Substitutions in a minibinder against a DUF3168 domain

The starting design is a helical minibinder of 75 residues, modelled against a DUF3168 domain-containing protein from Planctomycetota.

Target: MLRLEHALYTRWSEDATLVGLIPPQNVWTGCQTPPRLPGACLRCLAEERAWLTAKPEWADRIHIQVTLWSESFDHLRKSLDAVRRVYHGASLDLGDGGRVVRVTYRRMTIEDQEHNVWRGTVEFDALALRPVVTT

Starting design: SEEKVFEDVFNFLLSAGAYLKAESGIEYSEEELKEIARRIMELVKQGKEKEAERELIDMGFASLIAEIVVALAEQ

Modelled complex:
């Protein structure tokens, strides 16, 4: 999970439009609520796993949730659209010989405004191949 | 390159085929797995990704494995 969240963070920081909308210092991994607005939380939640014996590696489907918070509805909308564009169809290097073959967009939701703060979520699935570490 | 994509798909299918044999006793030869790789890549070139997944599932591969093979072929 930590390697995928780090790879998602890295990909965020490489996109000028996303950086301009929500700078990387306001993007957090593993959080439920970011400490500053506008901000984002990157979370990897669930796995479906298969073992591949000939080249021992895990094949995983990992659920990704990106939650954005903004004081502007227009800014939130643009940020959600940019997140979808950046990650949908992406391949990611995990840095340990593992990789995400494909990130696929699932859904996007926006919650009603409370106290001039808007929250939106973009959900993806990642198909990952990760090496098995045997000890 | 198309050659690198083929090698990636084929190498994954070698691993997936070994898993399929261990799980269900279904065995595909190396040459059969090459033919499957070529077939899936051709279907993906035609925009028939869902048909490609269905064919892999019909061959006995798990849904997750089929999705990965197609995703590799789309590179």
């Amino acid at each position: 999970m930590l390697r995928l969240e780090h790879a998602l963070y890295t990909r965020w920081s490489e996109d000028a439009t996303l950086v301009g909308l929500i700078p990387p210092q306001n993007v957090w991994t593993g959080c439920q609520t970011p400490p500053r607005l506008p901000g984002a939380c990157l979370r990897c939640l669930a796995e479906e796993r298969a073992w591949l014996t000939a080249k021992p590696e895990w094949a995983d489907r990992i659920h990704i949730q990106v939650t954005l918070w903004s004081e502007s509805f227009d800014h939130l909308r643009k940020s959600l659209d940019a997140v979808r564009r950046v990650y949908h169809g992406a391949s990611l290097d995990l840095g340990d010989g593992g990789r995400v073959v494909r990130v696929t967009y699932r859904r996007m939701t926006i919650e009603d405004q409370e106290h001039n703060v808007w929250r939106g979520t973009v959900e993806f699935d990642a198909l990952a191949l990760r090496p098995v570490v045997t000890t | 390159s198309e050659e690198k994509v083929f090698e990636d798909v084929f190498n994954f299918l070698l691993s997936a085929g070994a898993y399929l044999k261990a799980e269900s006793g279904i065995e595909y030869s190396e040459e059969e797995l090459k033919e499957i790789a070529r077939r899936i890549m051709e279907l993906v070139k035609q925009g028939k990704e869902k048909e490609a997944e269905r064919e892999l599932i019909d061959m006995g591969f798990a849904s997750l494995i089929a999705e990965i093979v197609v995703a590799l072929a789309e590179q």

The binder lays helices 1 and 4 across the target's strands. From helix 1, F12, A18 and Y19 cover target W51, L52, A54 and L129. From helix 4, L64, I68, A71 and L72 follow a surface running from target E48 to V101. Binder D8, E67 and E74 form salt bridges with target R99, R61 and R102, respectively. All structures and effects on binding described here are computed, not measured.

1. The first mutant changes L to V at position 72 and E to K at position 74, where the leucine rests on target V101 and the glutamate pairs with target R102. It is expected to reduce affinity sharply. No reliable binding mode emerges. Shorter hydrophobic reach or a positive charge facing arginine could each be responsible.

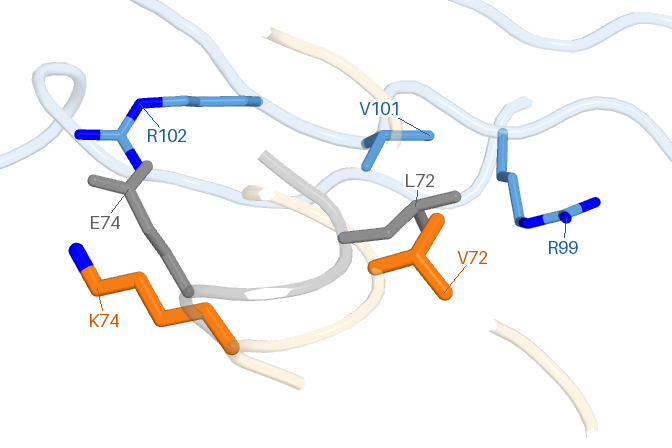
L to V at position 72 and E to K at position 74 near target R99, V101 and R102, with old side chains gray, new ones orange and target residues blue. In every panel, a dashed line is a polar contact in that particular model; the text follows the consensus of the predictions, so the two can differ.

2. Helix 1 takes K to A at position 4 and A to K at position 22, neither original residue having a lasting target contact. The pair is expected to enhance affinity and becomes the running best. A4 stays clear of the target and K22 only grazes target T53, so the contacts do little to explain the gain.

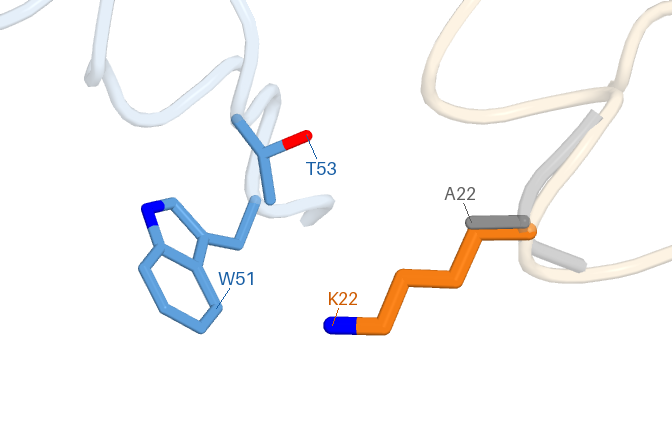
A to K at position 22, with target W51 and T53.

3. Next come F to V at position 12 and I to V at position 65. F12 lies against target L52 and L129, while I65 brushes target A50, L52 and A59. Together they are expected to reduce affinity. Both valines make only glancing contacts, and binder Y19 loses target L52, although binder S15 picks up target A54. The smaller side chains probably leave this hydrophobic patch underfilled.

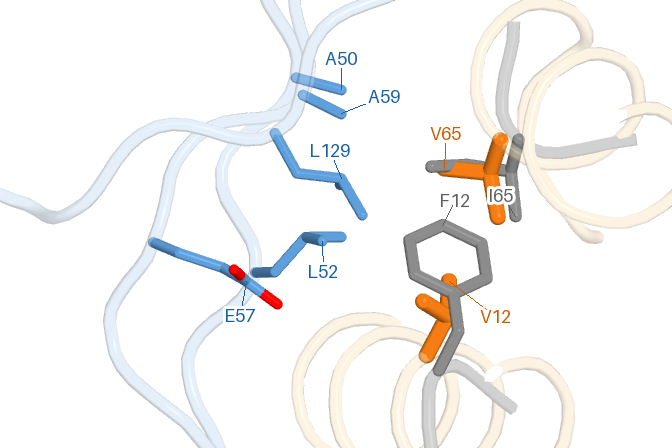
F to V at position 12 and I to V at position 65, with target A50, L52, E57, A59 and L129.

4. A single substitution, F to Y at position 12, adds a hydroxyl to the ring covering target L52 and L129. A large reduction in affinity is expected. The binder has no dependable placement, perhaps because the site lacks room or a polar partner for the hydroxyl.

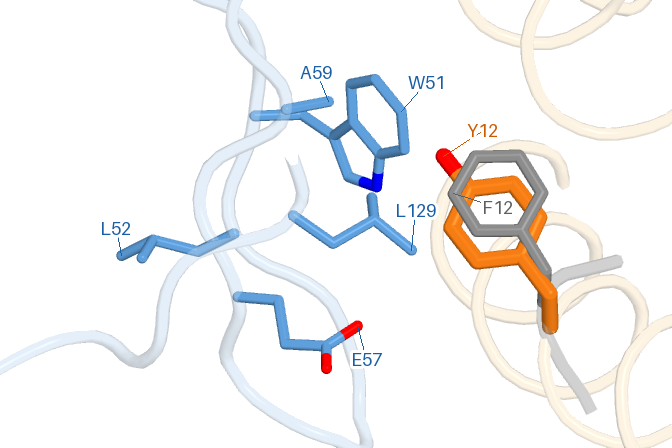
F to Y at position 12, with target W51, L52, E57, A59 and L129.

5. This mutant combines S to T at position 24 and S to T at position 63. S24 has no stable target contact, and S63 skims target R61. Affinity is expected to stay about the same, so the running best stands. Neither threonine engages the target, consistent with both positions being peripheral.

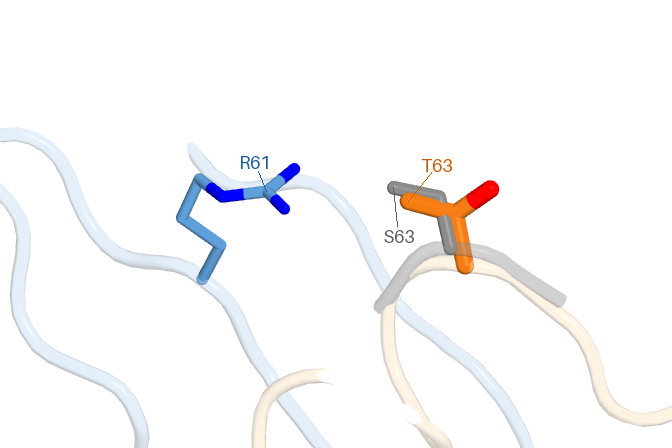
S to T at position 63, with target R61.

6. The substitution L to A at position 64 trims a side chain nestled among target E48, R49, A59, D60 and R61. It is expected to reduce affinity greatly, and no credible complex remains. Although most of those neighbours are charged, leucine probably fits against their backbone and the nonpolar parts of their side chains, a space alanine cannot fill.

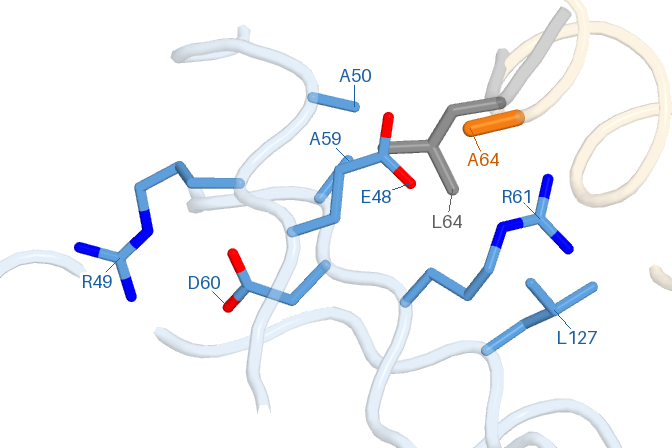
L to A at position 64, with target E48 to A50, A59 to R61 and L127.

7. Here the substitutions are Y to D at position 19 and A to L at position 71. Y19 lies along target A50, W51 and L52, and A71 lightly meets target V101, R102 and L127. Little change in affinity is expected, and neither is kept. D19 retains target L52 and hydrogen bonds to target T53, including its backbone. L71 settles against target R102 and L127, while binder L64 loses target D60. The new interactions may simply offset those given up.

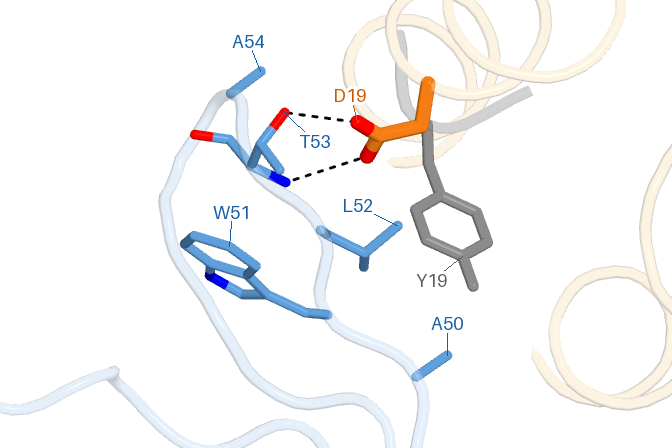
Y to D at position 19, with target A50 to A54.

8. Now Y to F at position 19, beside target A50 to L52, accompanies L to A at position 64, in the site around target A59. The mutant is expected to reduce affinity severely. It cannot be placed with confidence, but A64 did that alone, so we learn little about F19.

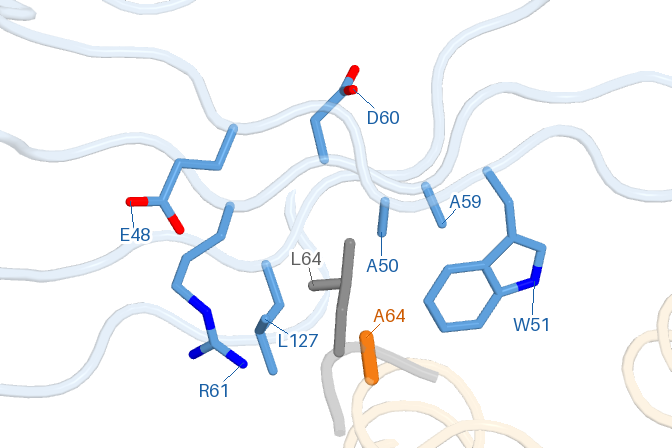
L to A at position 64, with target E48, A50, W51, A59 to R61 and L127.

9. With I to L at position 65, an isomer replaces the residue lightly touching target A50, L52 and A59. This is expected to enhance affinity, and L65 joins the running best. It makes a fuller contact with target L52. Branching farther from the backbone probably puts its bulk in a better place, and leucine also suits a helix.

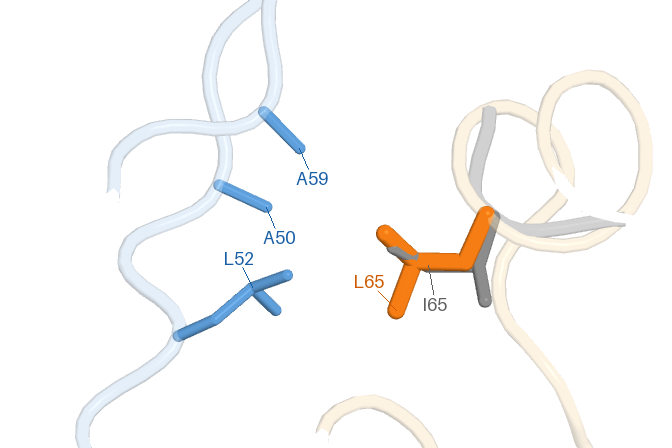
I to L at position 65, with target A50, L52 and A59.

10. The next mutant has D to E at position 8, which pairs with target R99, and F to R at position 12, over target L52 and L129. Expected affinity falls steeply. E8 keeps the salt bridge, and R12 forms one with target E57 but approaches the like charge of target R99. Binder Y19 shifts from target A50 and L52 to T53, and binder L72 gains target L129. The new ion pair seems a poor exchange for hydrophobic cover, though E8 may contribute to the loss.

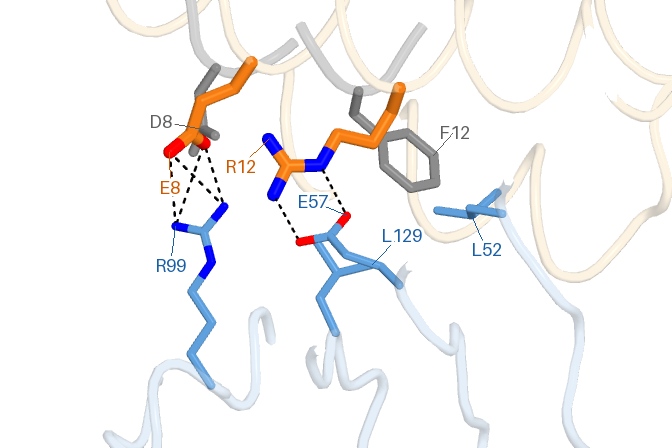
D to E at position 8 and F to R at position 12, with target L52, E57, R99 and L129.

11. Helix 4 receives S to R at position 63, which skims target R61, and L to F at position 65, which rests on target L52. A reduction in affinity is expected. R63 still only brushes target R61. F65 reaches target A50 and L52, but binder L64 loses target R49 and D60, and binder I68 loses target A59. The ring may wedge the helix away, or the two arginines may repel.

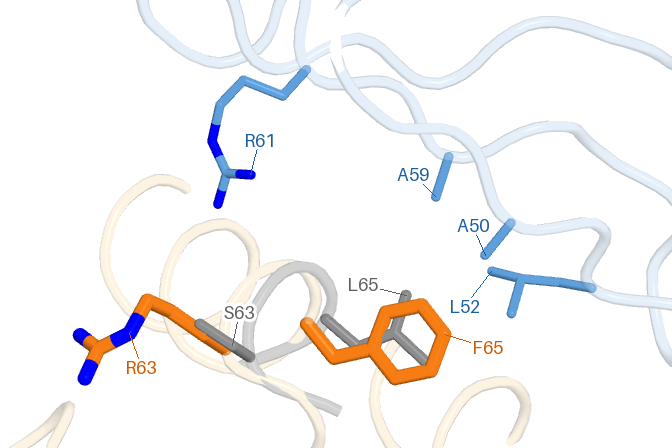
S to R at position 63 and L to F at position 65, with target A50, L52, A59 and R61.

12. The substitution E to N at position 7 removes a charge with no regular partner on the target. It is expected to leave affinity essentially unchanged and is not retained. N7 also stays out of the interface, which likely explains the indifference.

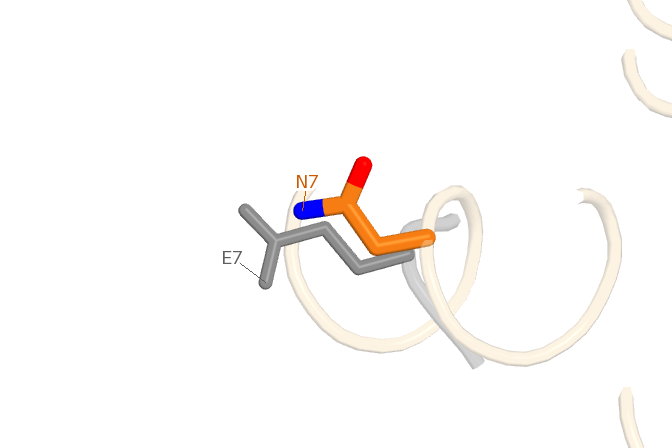
E to N at position 7, with no target residue near enough to draw.

13. This mutant pairs K to V at position 22, which grazes target T53, with L to D at position 64, among target E48, R49 and A59 to R61. It is expected to reduce affinity markedly. No convincing arrangement is found. Aspartate would bury a charge near target E48 and D60, making it the likelier cause, although V22 is not tested separately.

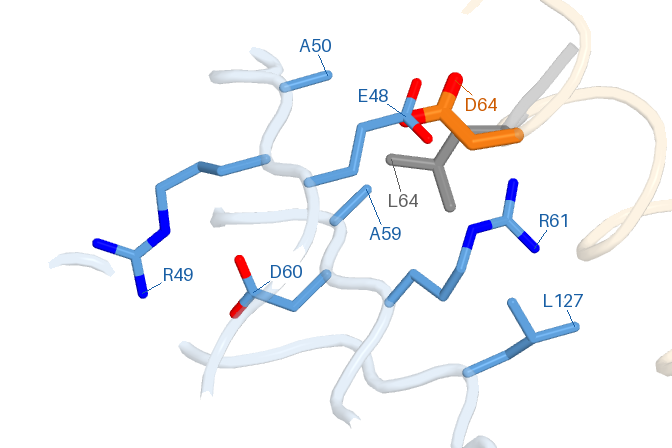
L to D at position 64, overlaid on the earlier design's pose, with target E48 to A50, A59 to R61 and L127.

14. Alongside L to R at position 64, in that same site, comes Q to Y at position 75, the terminal residue just touching target R99 and R102. Affinity is expected to drop substantially, and the binder's position becomes uncertain. Y75 may matter, but the losses with A, D and R suggest that position 64 needs hydrophobic bulk rather than either charge.

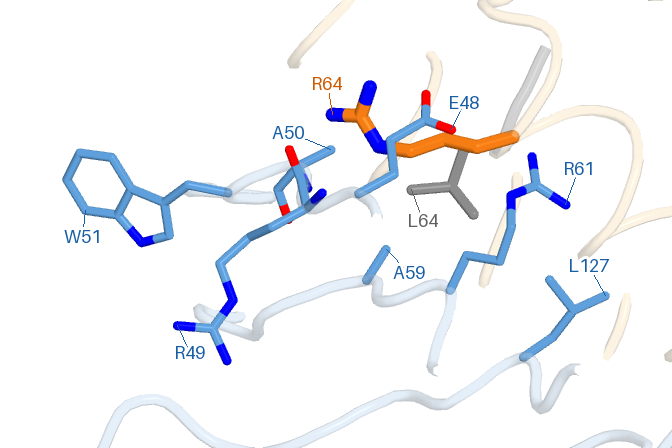
L to R at position 64, overlaid on the earlier design's pose, with target E48 to W51, A59, R61 and L127.

15. With F to N at position 12, a small amide replaces the ring on target L52 and L129. The expected result is a major reduction in affinity. There is no trustworthy pose, which fits the idea that these leucines need a large nonpolar partner.

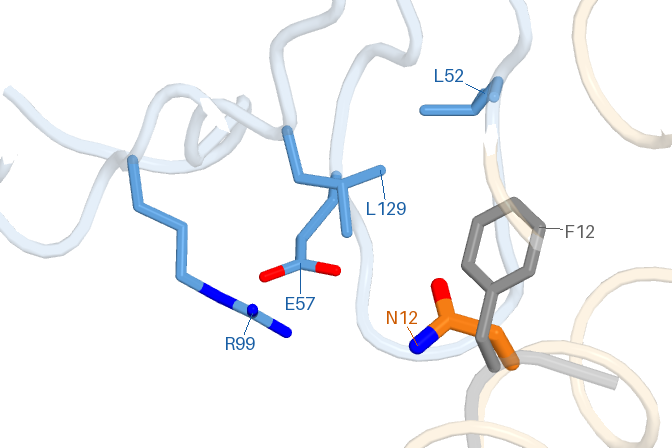
F to N at position 12, with target L52, E57, R99 and L129.

16. Two glutamates change, E to K at position 30 and E to A at position 74. E30, in helix 2, has no persistent target contact, whereas E74 leans on target R102 and forms a salt bridge with it. The mutant is expected to enhance affinity, and both substitutions enter the running best. K30 stays off the target and A74 hardly reaches it, but binder E49, in helix 3, now pairs with target R102. That handover may cover the lost bridge, though neither substitution can be credited alone.

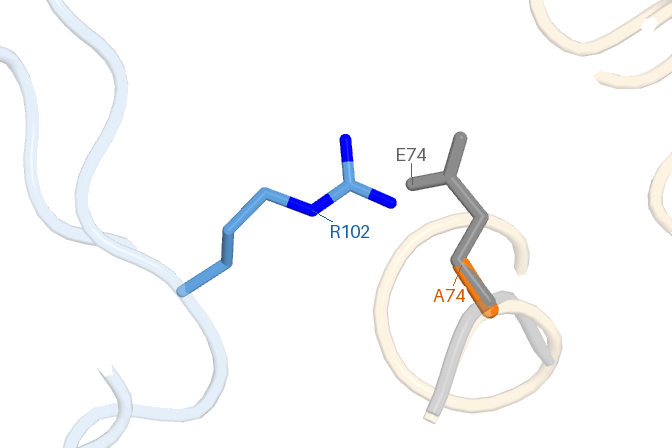
E to A at position 74, with target R102.

17. Here L to V at position 65 comes with E to Q at position 67. L65 rests on target L52, while E67 pairs with target R61 and lies against target L127. These are expected to reduce affinity strongly. V65 contacts target W51 instead, Q67 keeps only a hydrogen bond to target R61, and binder Y19 loses target A50. Poorer packing and the missing ion pair may both contribute.

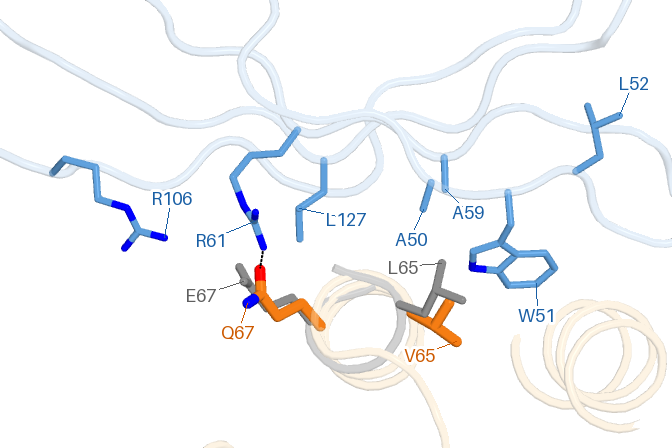
L to V at position 65 and E to Q at position 67, with target A50 to L52, A59, R61, R106 and L127.

18. The substitution Y to H at position 19 changes the ring lying along target A50, W51 and L52. Expected affinity holds roughly steady, and tyrosine stays. H19 keeps target L52 and hydrogen bonds to the backbone of target W51. As with aspartate, a polar interaction apparently makes up for reduced packing.

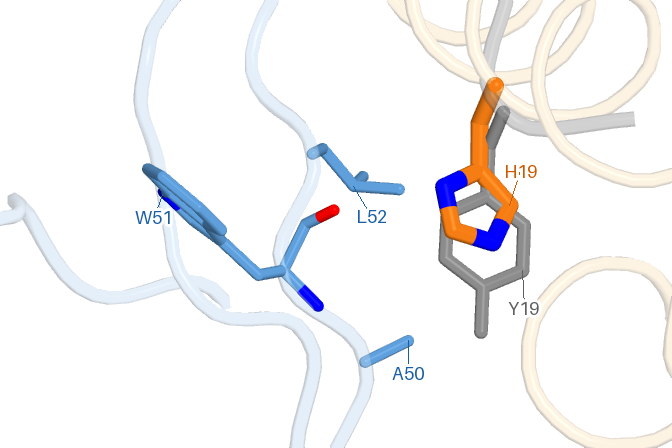
Y to H at position 19, with target A50, W51 and L52.

19. With I to V at position 68, the residue spanning target A59, L127 and L129 loses one carbon. This is expected to reduce affinity. V68 keeps both leucines but no longer reaches target A59, probably leaving a small gap.

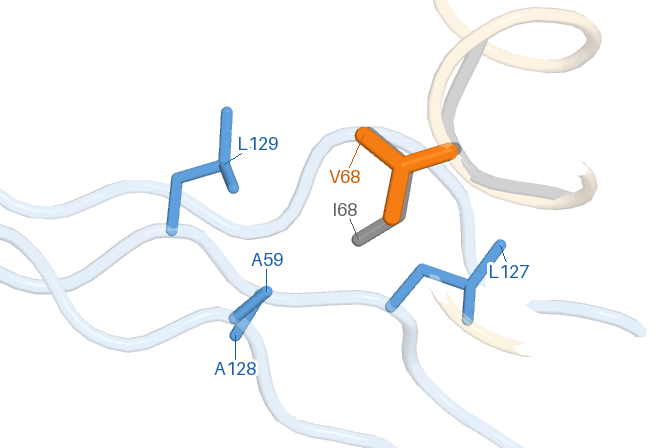
I to V at position 68, with target A59 and L127 to L129.

The best design overall is mutant 16, predicted to bind far better than the start and with a confidently modelled interface. It carries K to A at position 4, A to K at position 22, E to K at position 30, I to L at position 65 and E to A at position 74.

Final design: SEEAVFEDVFNFLLSAGAYLKKESGIEYSKEELKEIARRIMELVKQGKEKEAERELIDMGFASLLAEIVVALAAQ

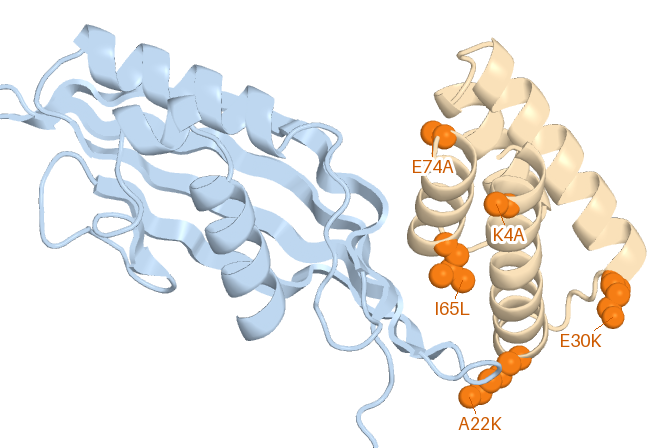
The final complex, with the target pale blue, the binder pale orange and side chains that differ from the start as orange spheres.

For this target, the predictions favor closely fitted nonpolar side chains across its strands. The binder needs phenylalanine at position 12 over target L52 and L129, leucine at 64 beside target A59, leucine at 65 against target L52, and isoleucine at 68 reaching target A59, L127 and L129. Binder L72 on target V101 is worth keeping, though it was never changed alone.

Around that core, the favored design sets binder D8, E67 and E49 against target R99, R61 and R102, and can do without E74. Position 19 accepts a ring or a hydrogen-bonding side chain along target W51 to T53, and positions 7 and 24 appear permissive. The predictions argue against polar groups at 12, charge at 64 and shortening the core side chains. With less certainty, they also disfavor an aromatic ring at 65 and positive charge facing the target's arginines.